Substitutions in a minibinder against SPRY domain-containing protein 4-like

The target was SPRY domain-containing protein 4-like, from Eutheria.

Target sequence: LEKWREWAVVLADTVVTSGRHYWEVTVKRSQQFRIGVADVDISRDSCIGVDDRSWVFTYAQRKWHTMLVKEKTPVEGIGQPEKVGLLLDYEAQKLSLVDVSRIAVVHTLPSDFRGPVVPAFALWDGELLTHSGLEVPEGL

Starting binder: GDDDDADLPPGTTRIRRRKSRDGVYQRATRTVTFPDGSVVRLAEEASGADPGFFSRFQRRFDRLYREELRRQRQ

Modelled complex:
């Protein structure tokens, strides 16, 4: 269940080494998925969120958690996903989950980016659409 | 193939995984638009259990993308 090939995993084309980056994910009928970032050259043995080279927010069993090195921490203040944002701040070493309708950070995952990273997505069921090339919303 | 794939904005990737009576269905679509307006787009689907589908999709898309990038540099 944690093997890379057991999931629909996609690494995006945008390689990040600095600055603030924002993208959005539209979720349709998925009950289990992971969204975040991964080292550009992450090993493809285990799914994202399992080792120390990826940093994700995971949705499963109708609940949100952060996930890093298999360790999960609950995320409060966000309900059933339809569209969510991710804000990466490379210098601040942070990945944040954004409530798009409120234009507000819901939770920030302290991260340890040591090299180039890319947006990363893993889907167990249903559908994800990922939207890149967006500017950071005002107020964030 | 789904009709809503035809209207995906540039910079959008759609991944879909569905289980039904007929088995597992998987589909991926990715589109990139270059500055000169050229578009690289790939849409693929598979029926049945195919755990390597998305890895192969990414590899095929990367090949198309690199070919278009080379063409633009000529």
């Amino acid at each position: 269940l944690e093997k890379w090939r057991e999931w629909a995993v996609v690494l995006a084309d945008t390689v990040v080494t600095s600055g603030r980056h924002y993208w959005e994910v539209t979720v349709k009928r998925s009950q289990q998925f992971r969204i975040g970032v991964a080292d550009v050259d992450i090993s493809r043995d285990s799914c994202i969120g399992v080792d120390d080279r990826s940093w994700v927010f995971t949705y499963a069993q109708r609940k949100w958690h952060t996930m890093l090195v298999k360790e999960k921490t609950p995320v409060e203040g966000i309900g059933q996903p339809e569209k969510v944002g991710l804000l990466l701040d490379y210098e601040a070493q942070k990945l944040s989950l954004v409530d798009v309708s409120r234009i507000a950070v819901v939770h920030t995952l302290p991260s340890d980016f040591r090299g180039p990273v890319v947006p990363a997505f893993a889907l167990w069921d249903g559908e994800l659409l990922t939207h890149s090339g967006l500017e950071v919303p005002e107020g964030l | 193939g789904d009709d809503d794939d035809a209207d995906l904005p540039p910079g959008t990737t759609r991944i879909r995984r569905r289980k039904s009576r007929d088995g597992v269905y998987q589909r991926a679509t990715r589109t990139v638009t270059f500055p000169d307006g050229s578009v690289v787009r790939l849409a693929e689907e598979a029926s049945g259990a195919d755990p390597g589908f998305f890895s192969r999709f990414q590899r095929r898309f990367d090949r198309l993308y690199r070919e278009e990038l080379r063409r633009q540099r000529q």

All structures and outcomes here were predicted by computer, and none was measured in a lab.

For the first candidate, with binder substitutions p.Arg30Asn and p.Phe54Leu, predicted binding deteriorated sharply. Arg30 had formed a salt bridge with target Asp13 and a hydrogen bond to the target's Leu11 backbone, while Phe54 had rested on target Ala8. The candidate could not be placed reliably, so the starting design remained the reference.

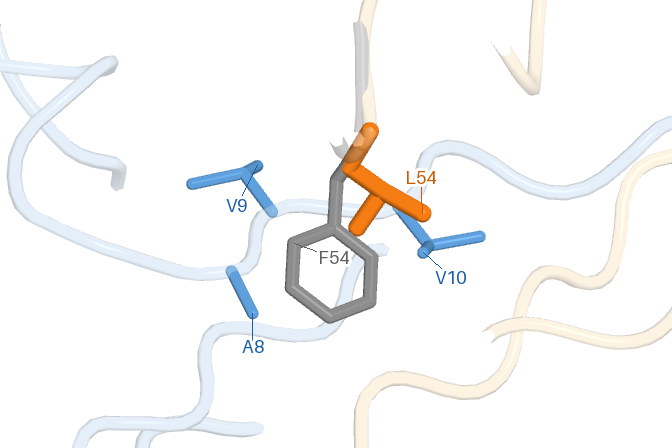
The p.Phe54Leu variant on the earlier pose, with the old side chain gray, the new one orange and target Ala8, Val9 and Val10 blue. Dashes in these pictures mark polar contacts in a single prediction; the discussion ignores those that don't recur across predictions.

The predicted binding call for p.Arg14Asn with p.Ile15Lys was a loss. Arg14 had paired with target Glu127, and Ile15 had nestled against target Val10, Leu123 and Leu128. The binder docked differently, and neither new residue held a lasting contact. A charged lysine plausibly suited that greasy patch poorly, though the lost salt bridge could also have mattered.

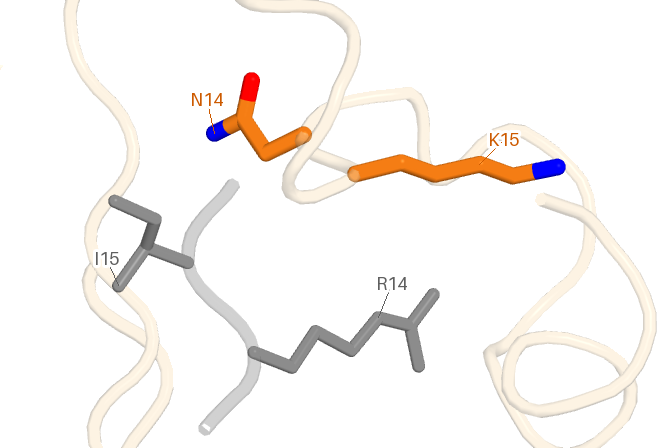
The p.Arg14Asn and p.Ile15Lys sites with the old binder on the new pose, and no target residue close enough to draw.

Here's the takeaway for p.Ala6Glu with p.Gln58Arg: modelled binding deteriorated. Binder Ala6 had no regular contact, whereas Gln58, on the helix, had touched target Val10 and hydrogen-bonded to the Leu11 backbone. No trustworthy pose emerged to show what either replacement did.

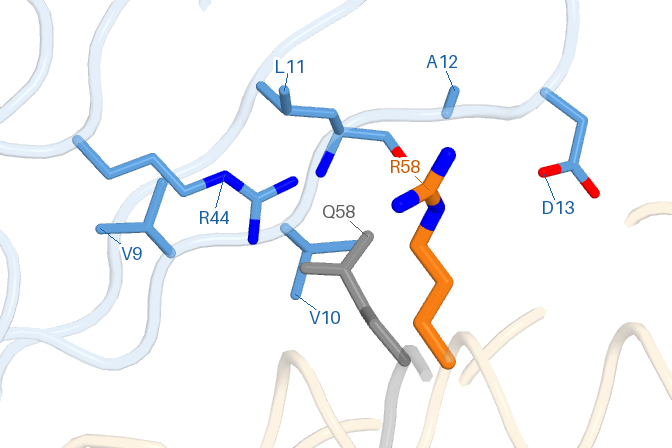
The p.Gln58Arg substitution near target Val10, Leu11, Asp13 and Arg44.

With p.Pro51Glu, predicted binding persisted essentially unchanged. The loop proline had only grazed target Arg5, and the glutamate formed a salt bridge with it. Such pairs often gain little when they compete with water, which may have applied here. The substitution was not kept.

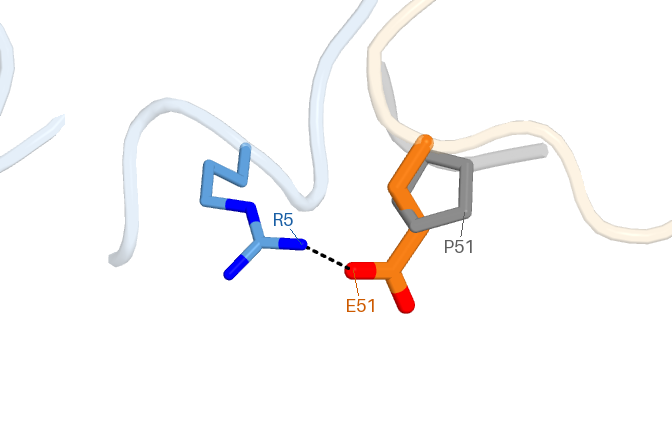
The p.Pro51Glu substitution beside target Arg5.

The predicted call for p.Thr13Ile with p.Phe54Tyr was a gain. In the binder's first strand, Ile13 kept the backbone pairing with target Thr130 and added nonpolar contact with target Val10 and Ala12. On the helix, Tyr54 reached target Trp7 as well as Ala8. Either could have outweighed the backbone pairing lost between binder Gly11 and target Ser132. This candidate became the reference.

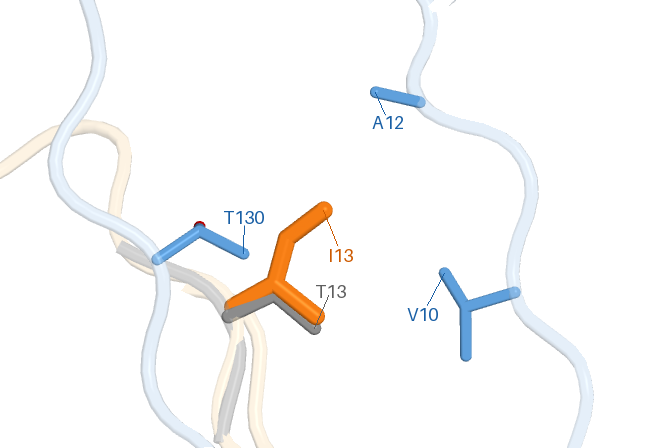
The p.Thr13Ile substitution with target Val10, Ala12 and Thr130.

The takeaway for p.Arg17Tyr was that modelled binding improved. Arg17 had touched target Trp7 and hydrogen-bonded to the backbones of target Glu6 and Trp124. Tyr17 lay against target Ala8 instead and preserved the strand's pairing with target Gly126, while binder Lys19 took over the bonds to Glu6 and Trp124. The ring apparently added nonpolar contact without leaving those groups unpartnered, and it was carried forward.

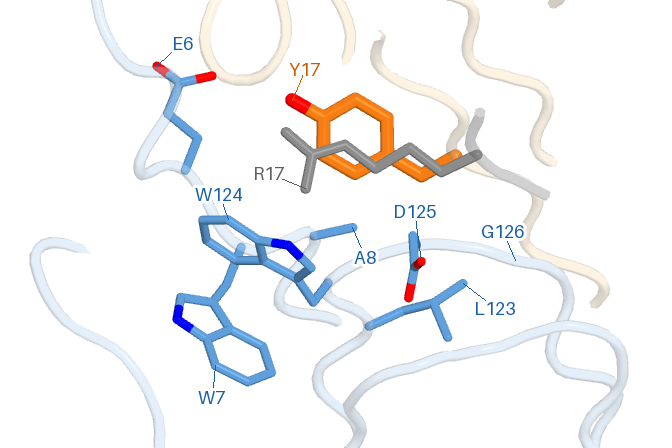
The p.Arg17Tyr substitution among target Glu6, Trp7, Ala8, Trp124 and Gly126.

For the p.Ala49Phe candidate, predicted binding deteriorated greatly. The small loop alanine had just brushed target Trp4. Phenylalanine contacted target Glu6, Trp7 and Ala8, but with the binder docked differently, suggesting that the ring's local contacts came at the expense of a better overall fit.

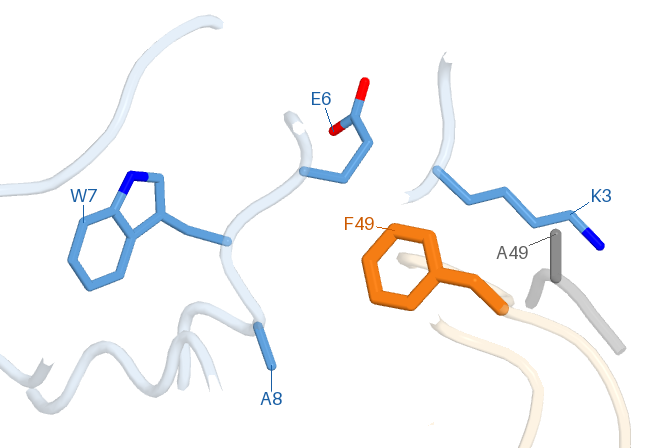
The p.Ala49Phe site with the old binder on the new pose, near target Glu6, Trp7 and Ala8.

The computed call for p.Val24Asp with p.Gln58Arg was a gain. Val24, in a loop, had skimmed target Leu1 and Trp4, and Asp24 made no lasting contact. Gln58 by then only grazed target Val9 and Arg44, whereas Arg58 lay against Arg44 despite their like charges, as flat guanidinium groups sometimes can. Binder Lys19 also gained contact with target Trp4. Both substitutions entered the reference. Arg58 had earlier been part of a predicted loss, so its companion or the background evidently mattered.

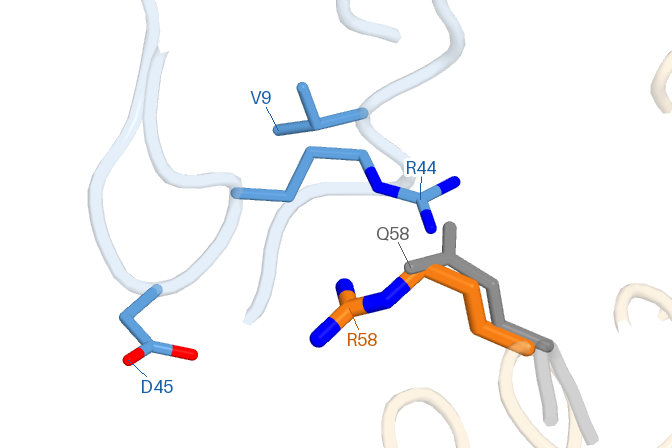
The p.Gln58Arg substitution with target Val9, Arg44 and Asp45.

Here's the takeaway for p.Ile15Phe: predicted binding deteriorated. The ring kept isoleucine's contacts with target Val10, Leu123 and Leu128 and added target Ala8 and Phe121. Those contacts did not explain the decline, though the patch may have accommodated a compact aliphatic side chain more comfortably. Ile15 stayed.

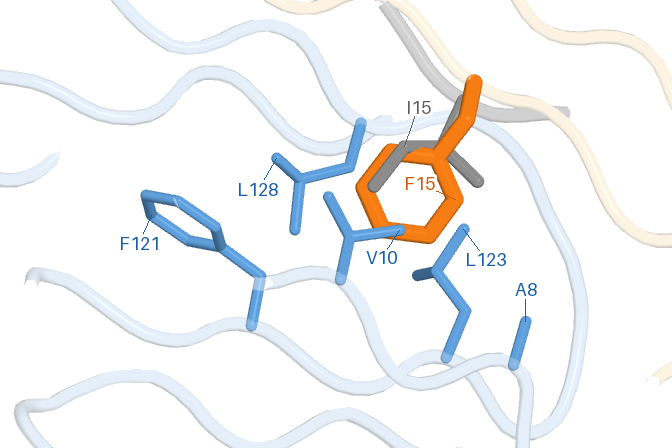
The p.Ile15Phe substitution among target Ala8, Val10, Phe121, Leu123 and Leu128.

With p.Ala49Asp and p.Tyr54Phe, modelled binding fell steeply. Neither residue at loop position 49 engaged the target consistently. Phe54 still touched target Glu6 but lost Tyr54's contact with target Ala8 and the hydrogen bond from its own backbone to Glu6. Binder Lys19 and Arg58 also lost packing. With both positions changed, the missing hydroxyl could not be singled out.

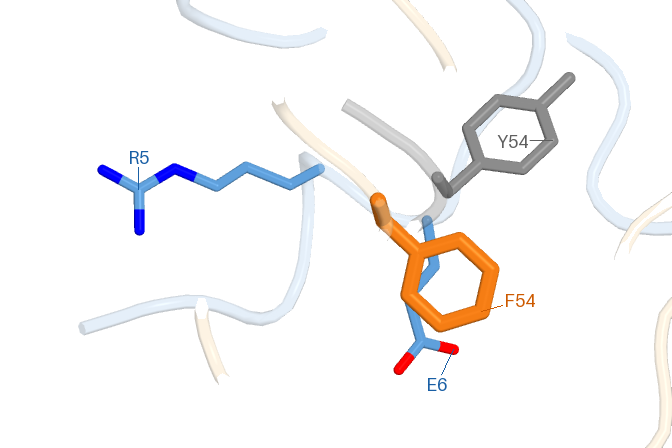
The p.Tyr54Phe site with the old binder on the new pose, beside target Arg5 and Glu6.

The predicted call for p.Gln26Met with p.Arg58Tyr was a large loss. Gln26, in the second strand, gave up only a faint contact with target Glu6. Tyr58 merely brushed target Val9 and Arg44, replacing arginine's closer fit against Arg44. The binder shifted, and its first strand lost packing against target Trp4, Leu128 and Leu129. A stiff ring may have been a poor stand-in for a long, flexible side chain.

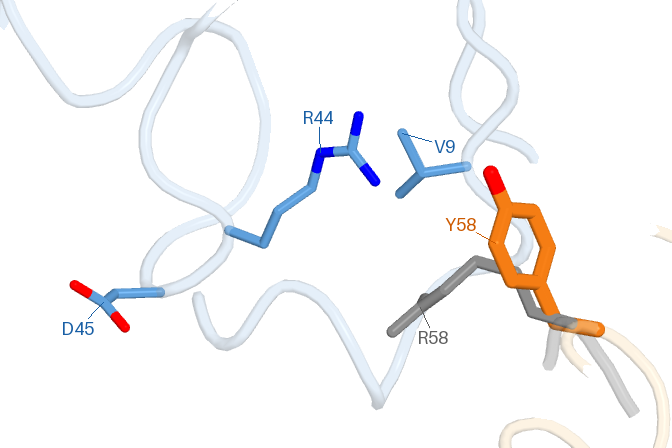
The p.Arg58Tyr substitution near target Val9, Arg44 and Asp45.

The takeaway for p.Tyr17Arg with p.Arg30Glu was that computed binding deteriorated badly. Arg17 retained the contacts with target Ala8 and Gly126. Arg30, in the second strand, had by then settled on target Val10 near Arg44, but Glu30 hardly reached Ala8. The pose moved, and binder Ile15 and Tyr54 lost contacts. Removing the like-charge pairing with Arg44 did not compensate for giving up the previously favored tyrosine and the Val10 contact at position 30.

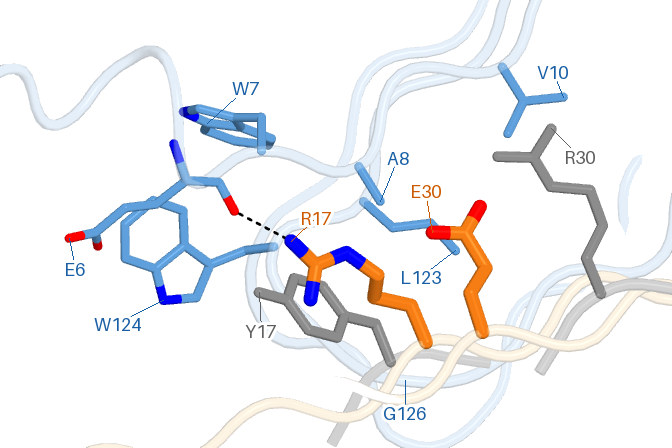
The p.Tyr17Arg and p.Arg30Glu substitutions with target Glu6, Ala8, Val10, Leu123 and Gly126.

For the p.Gly11Tyr candidate, predicted binding deteriorated sharply. Gly11, in the loop before the first strand, had hydrogen-bonded through its backbone to target Ser132. The variant had no dependable placement. Glycine's small size or unusual backbone freedom may have been needed there.

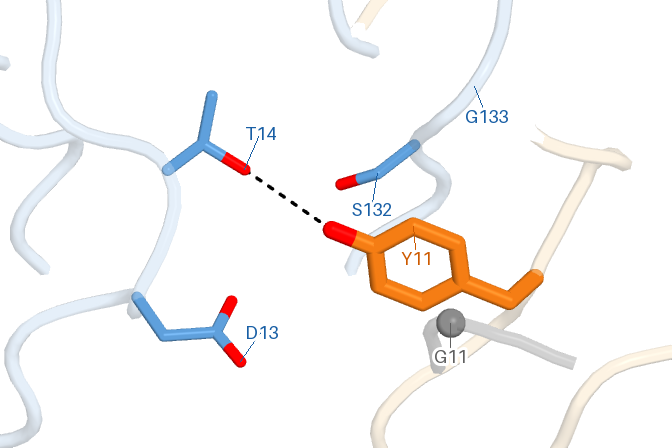
The p.Gly11Tyr substitution near target Asp13, Thr14, Ser132 and Gly133.

The modelled call for p.Tyr17Leu with p.Ala49Trp was a large loss. Tyr17 had rested on target Ala8 and paired with Gly126, while Ala49 had no regular partner. The docking became too uncertain to interpret. Given the earlier phenylalanine result, bulk at position 49 was a suspect, but so was losing the tyrosine.

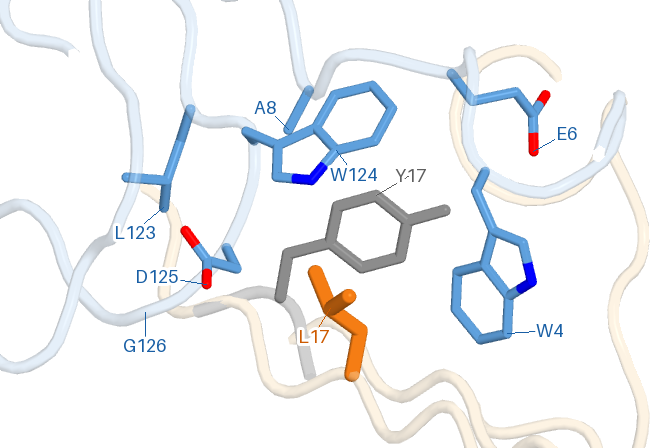
The p.Tyr17Leu variant on the earlier pose, with target Glu6, Ala8, Leu123 and Trp124.

Here's the takeaway for p.Lys19Leu with p.Arg21Lys: predicted binding deteriorated greatly. Lys19 had lain against target Trp4 and Trp124 while hydrogen-bonding to the Glu6 and Trp124 backbones. Leucine, lacking the amino tip, only brushed Trp124. Farther along the strand, Lys21 lost just a glancing contact with target Trp4, so position 19 seemed the likelier cause.

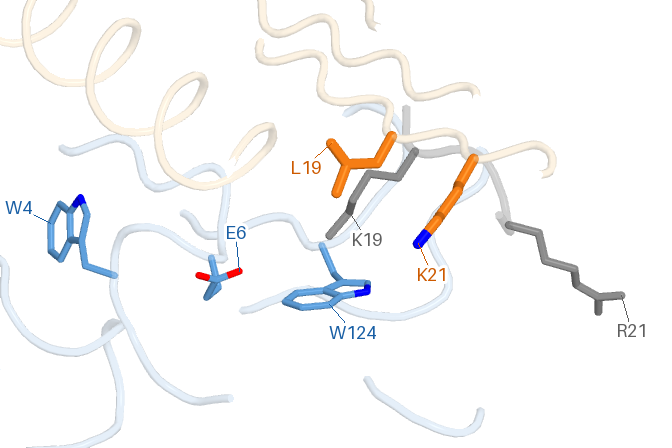
The p.Lys19Leu and p.Arg21Lys substitutions with target Trp4, Glu6 and Trp124.

With p.Arg30Leu and p.Arg60Glu, predicted binding improved. Leu30 sat against target Ala8, replacing an arginine that had touched Val10 but approached the positive Arg44. Helix position 60 had no stable target contact before or after. As the pose shifted, binder Ile15 gained target Phe121 and Tyr17 gained Leu123, although Ile13 and Ile15 shed other packing. An uncharged, nonpolar residue plausibly suited position 30, but its effect was not isolated. The pair became part of the reference.

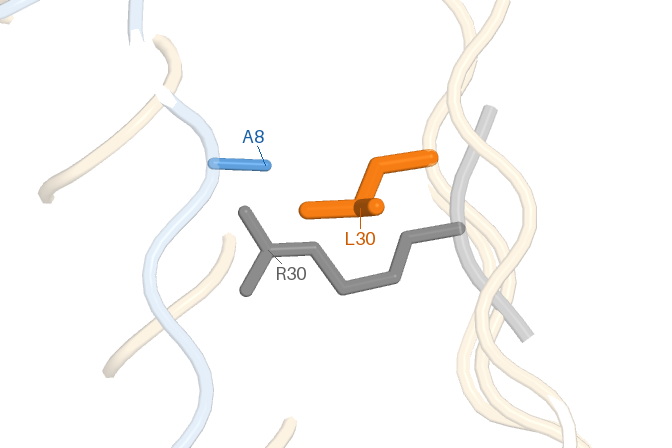
The p.Arg30Leu site with the old binder on the new pose, beside target Ala8.

The computed call for p.Arg58Pro was a large loss. In the new reference, Arg58 lay against target Arg5 and hydrogen-bonded to the backbones of target Arg44 and Ser46. Proline could donate no such bonds, may have distorted the helix, and only grazed target Asp13. The binder shifted, and Lys19 lost its salt bridge with target Glu6.

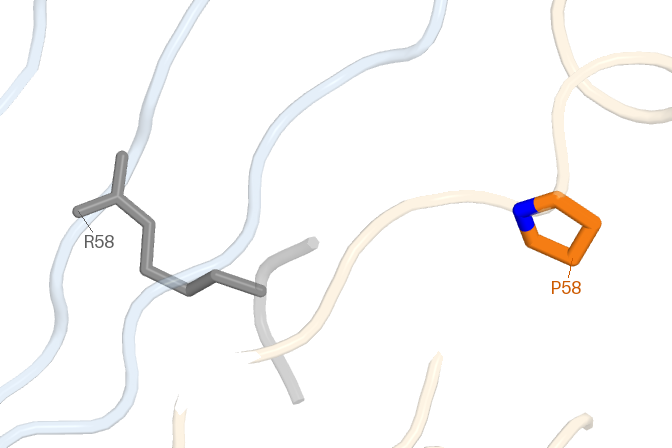
The p.Arg58Pro site with the old binder on the new pose, and no target residue close enough to draw.

The takeaway for p.Pro10Lys with p.Leu30Ile was that modelled binding held steady. Loop position 10 stayed out of regular contact. Ile30 touched target Ala8 more lightly than leucine had, while binder Phe61 gained contact with target Val10. Position 30 seemed to tolerate either aliphatic shape, and the reference was unchanged.

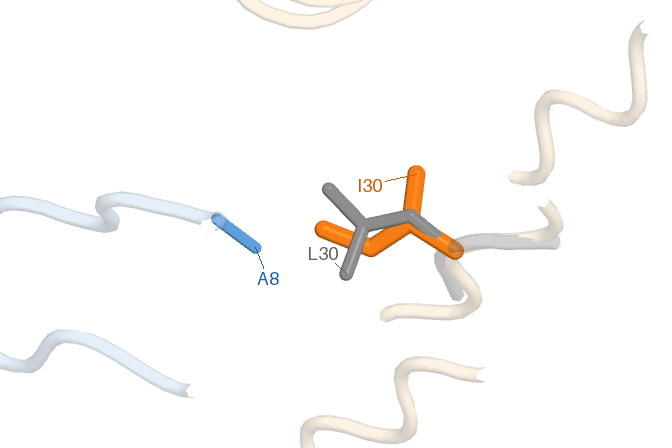
The p.Leu30Ile substitution beside target Ala8.

For p.Arg58Lys with p.Arg73Lys, predicted binding stayed about the same. Of arginine's contacts, Lys58 kept only the hydrogen bond to the target's Ser46 backbone. At the helix's far end, Lys73 lost the salt bridge with target Asp13. The lost contacts were apparently dispensable, but neither substitution was adopted.

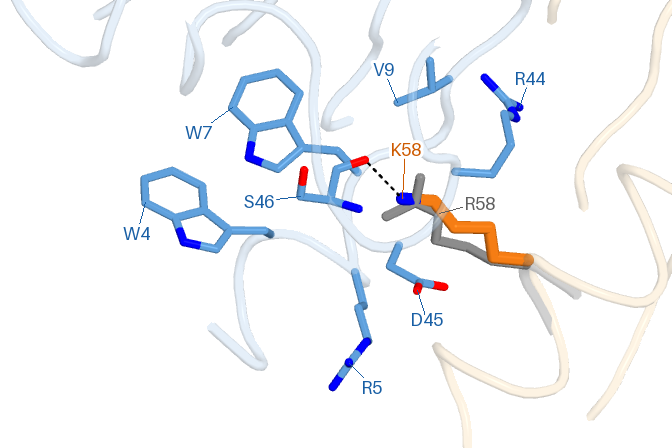
The p.Arg58Lys substitution near target Arg5, Arg44 and Ser46.

The best design overall carried p.Thr13Ile, p.Arg17Tyr, p.Val24Asp, p.Arg30Leu, p.Phe54Tyr, p.Gln58Arg and p.Arg60Glu. It was predicted to bind far better than the start, with a confidently modelled interface.

Final binder: GDDDDADLPPGTIRIRYRKSRDGDYQRATLTVTFPDGSVVRLAEEASGADPGFYSRFRREFDRLYREELRRQRQ

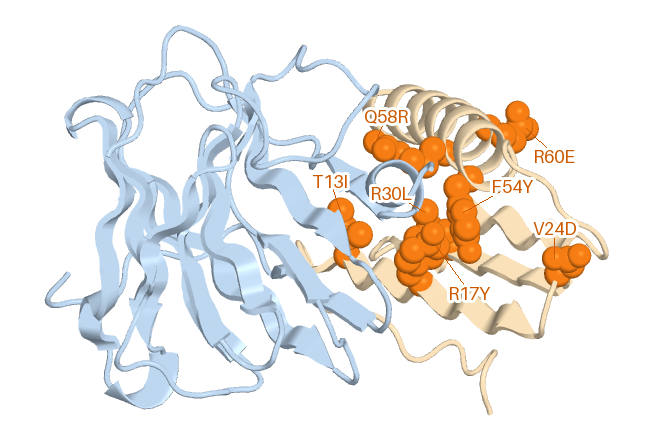
The final complex, with the target pale blue, the binder pale orange and side chains that differ from the start as orange spheres.

For this target, the predictions favored a binder strand pairing its backbone at positions 11, 13, 15 and 17 with target Ser132, Thr130, Leu128 and Gly126. They favored glycine at 11, isoleucine at 15 against target Val10, Phe121 and Leu123, and tyrosine at 17 against Ala8 and Trp124. Binder Arg14 and Arg16 lay by target Glu127, and Lys19 offered a long chain with a charged tip to target Glu6 and Trp124.

With less certainty, because these arrived in pairs, the predictions favored isoleucine at 13, an aliphatic residue at 30 and tyrosine at 54. Position 58 accepted arginine or lysine, both long hydrogen-bond donors able to reach the target's Ser46 backbone. Binder Asp62 and Tyr65 extended the helix's contacts to target Arg44 and Val10.

The clearest things to avoid, each predicted to weaken binding on its own, were tyrosine at 11, phenylalanine at 15 or 49, and proline at 58. Extra contacts alone did not ensure better predicted binding.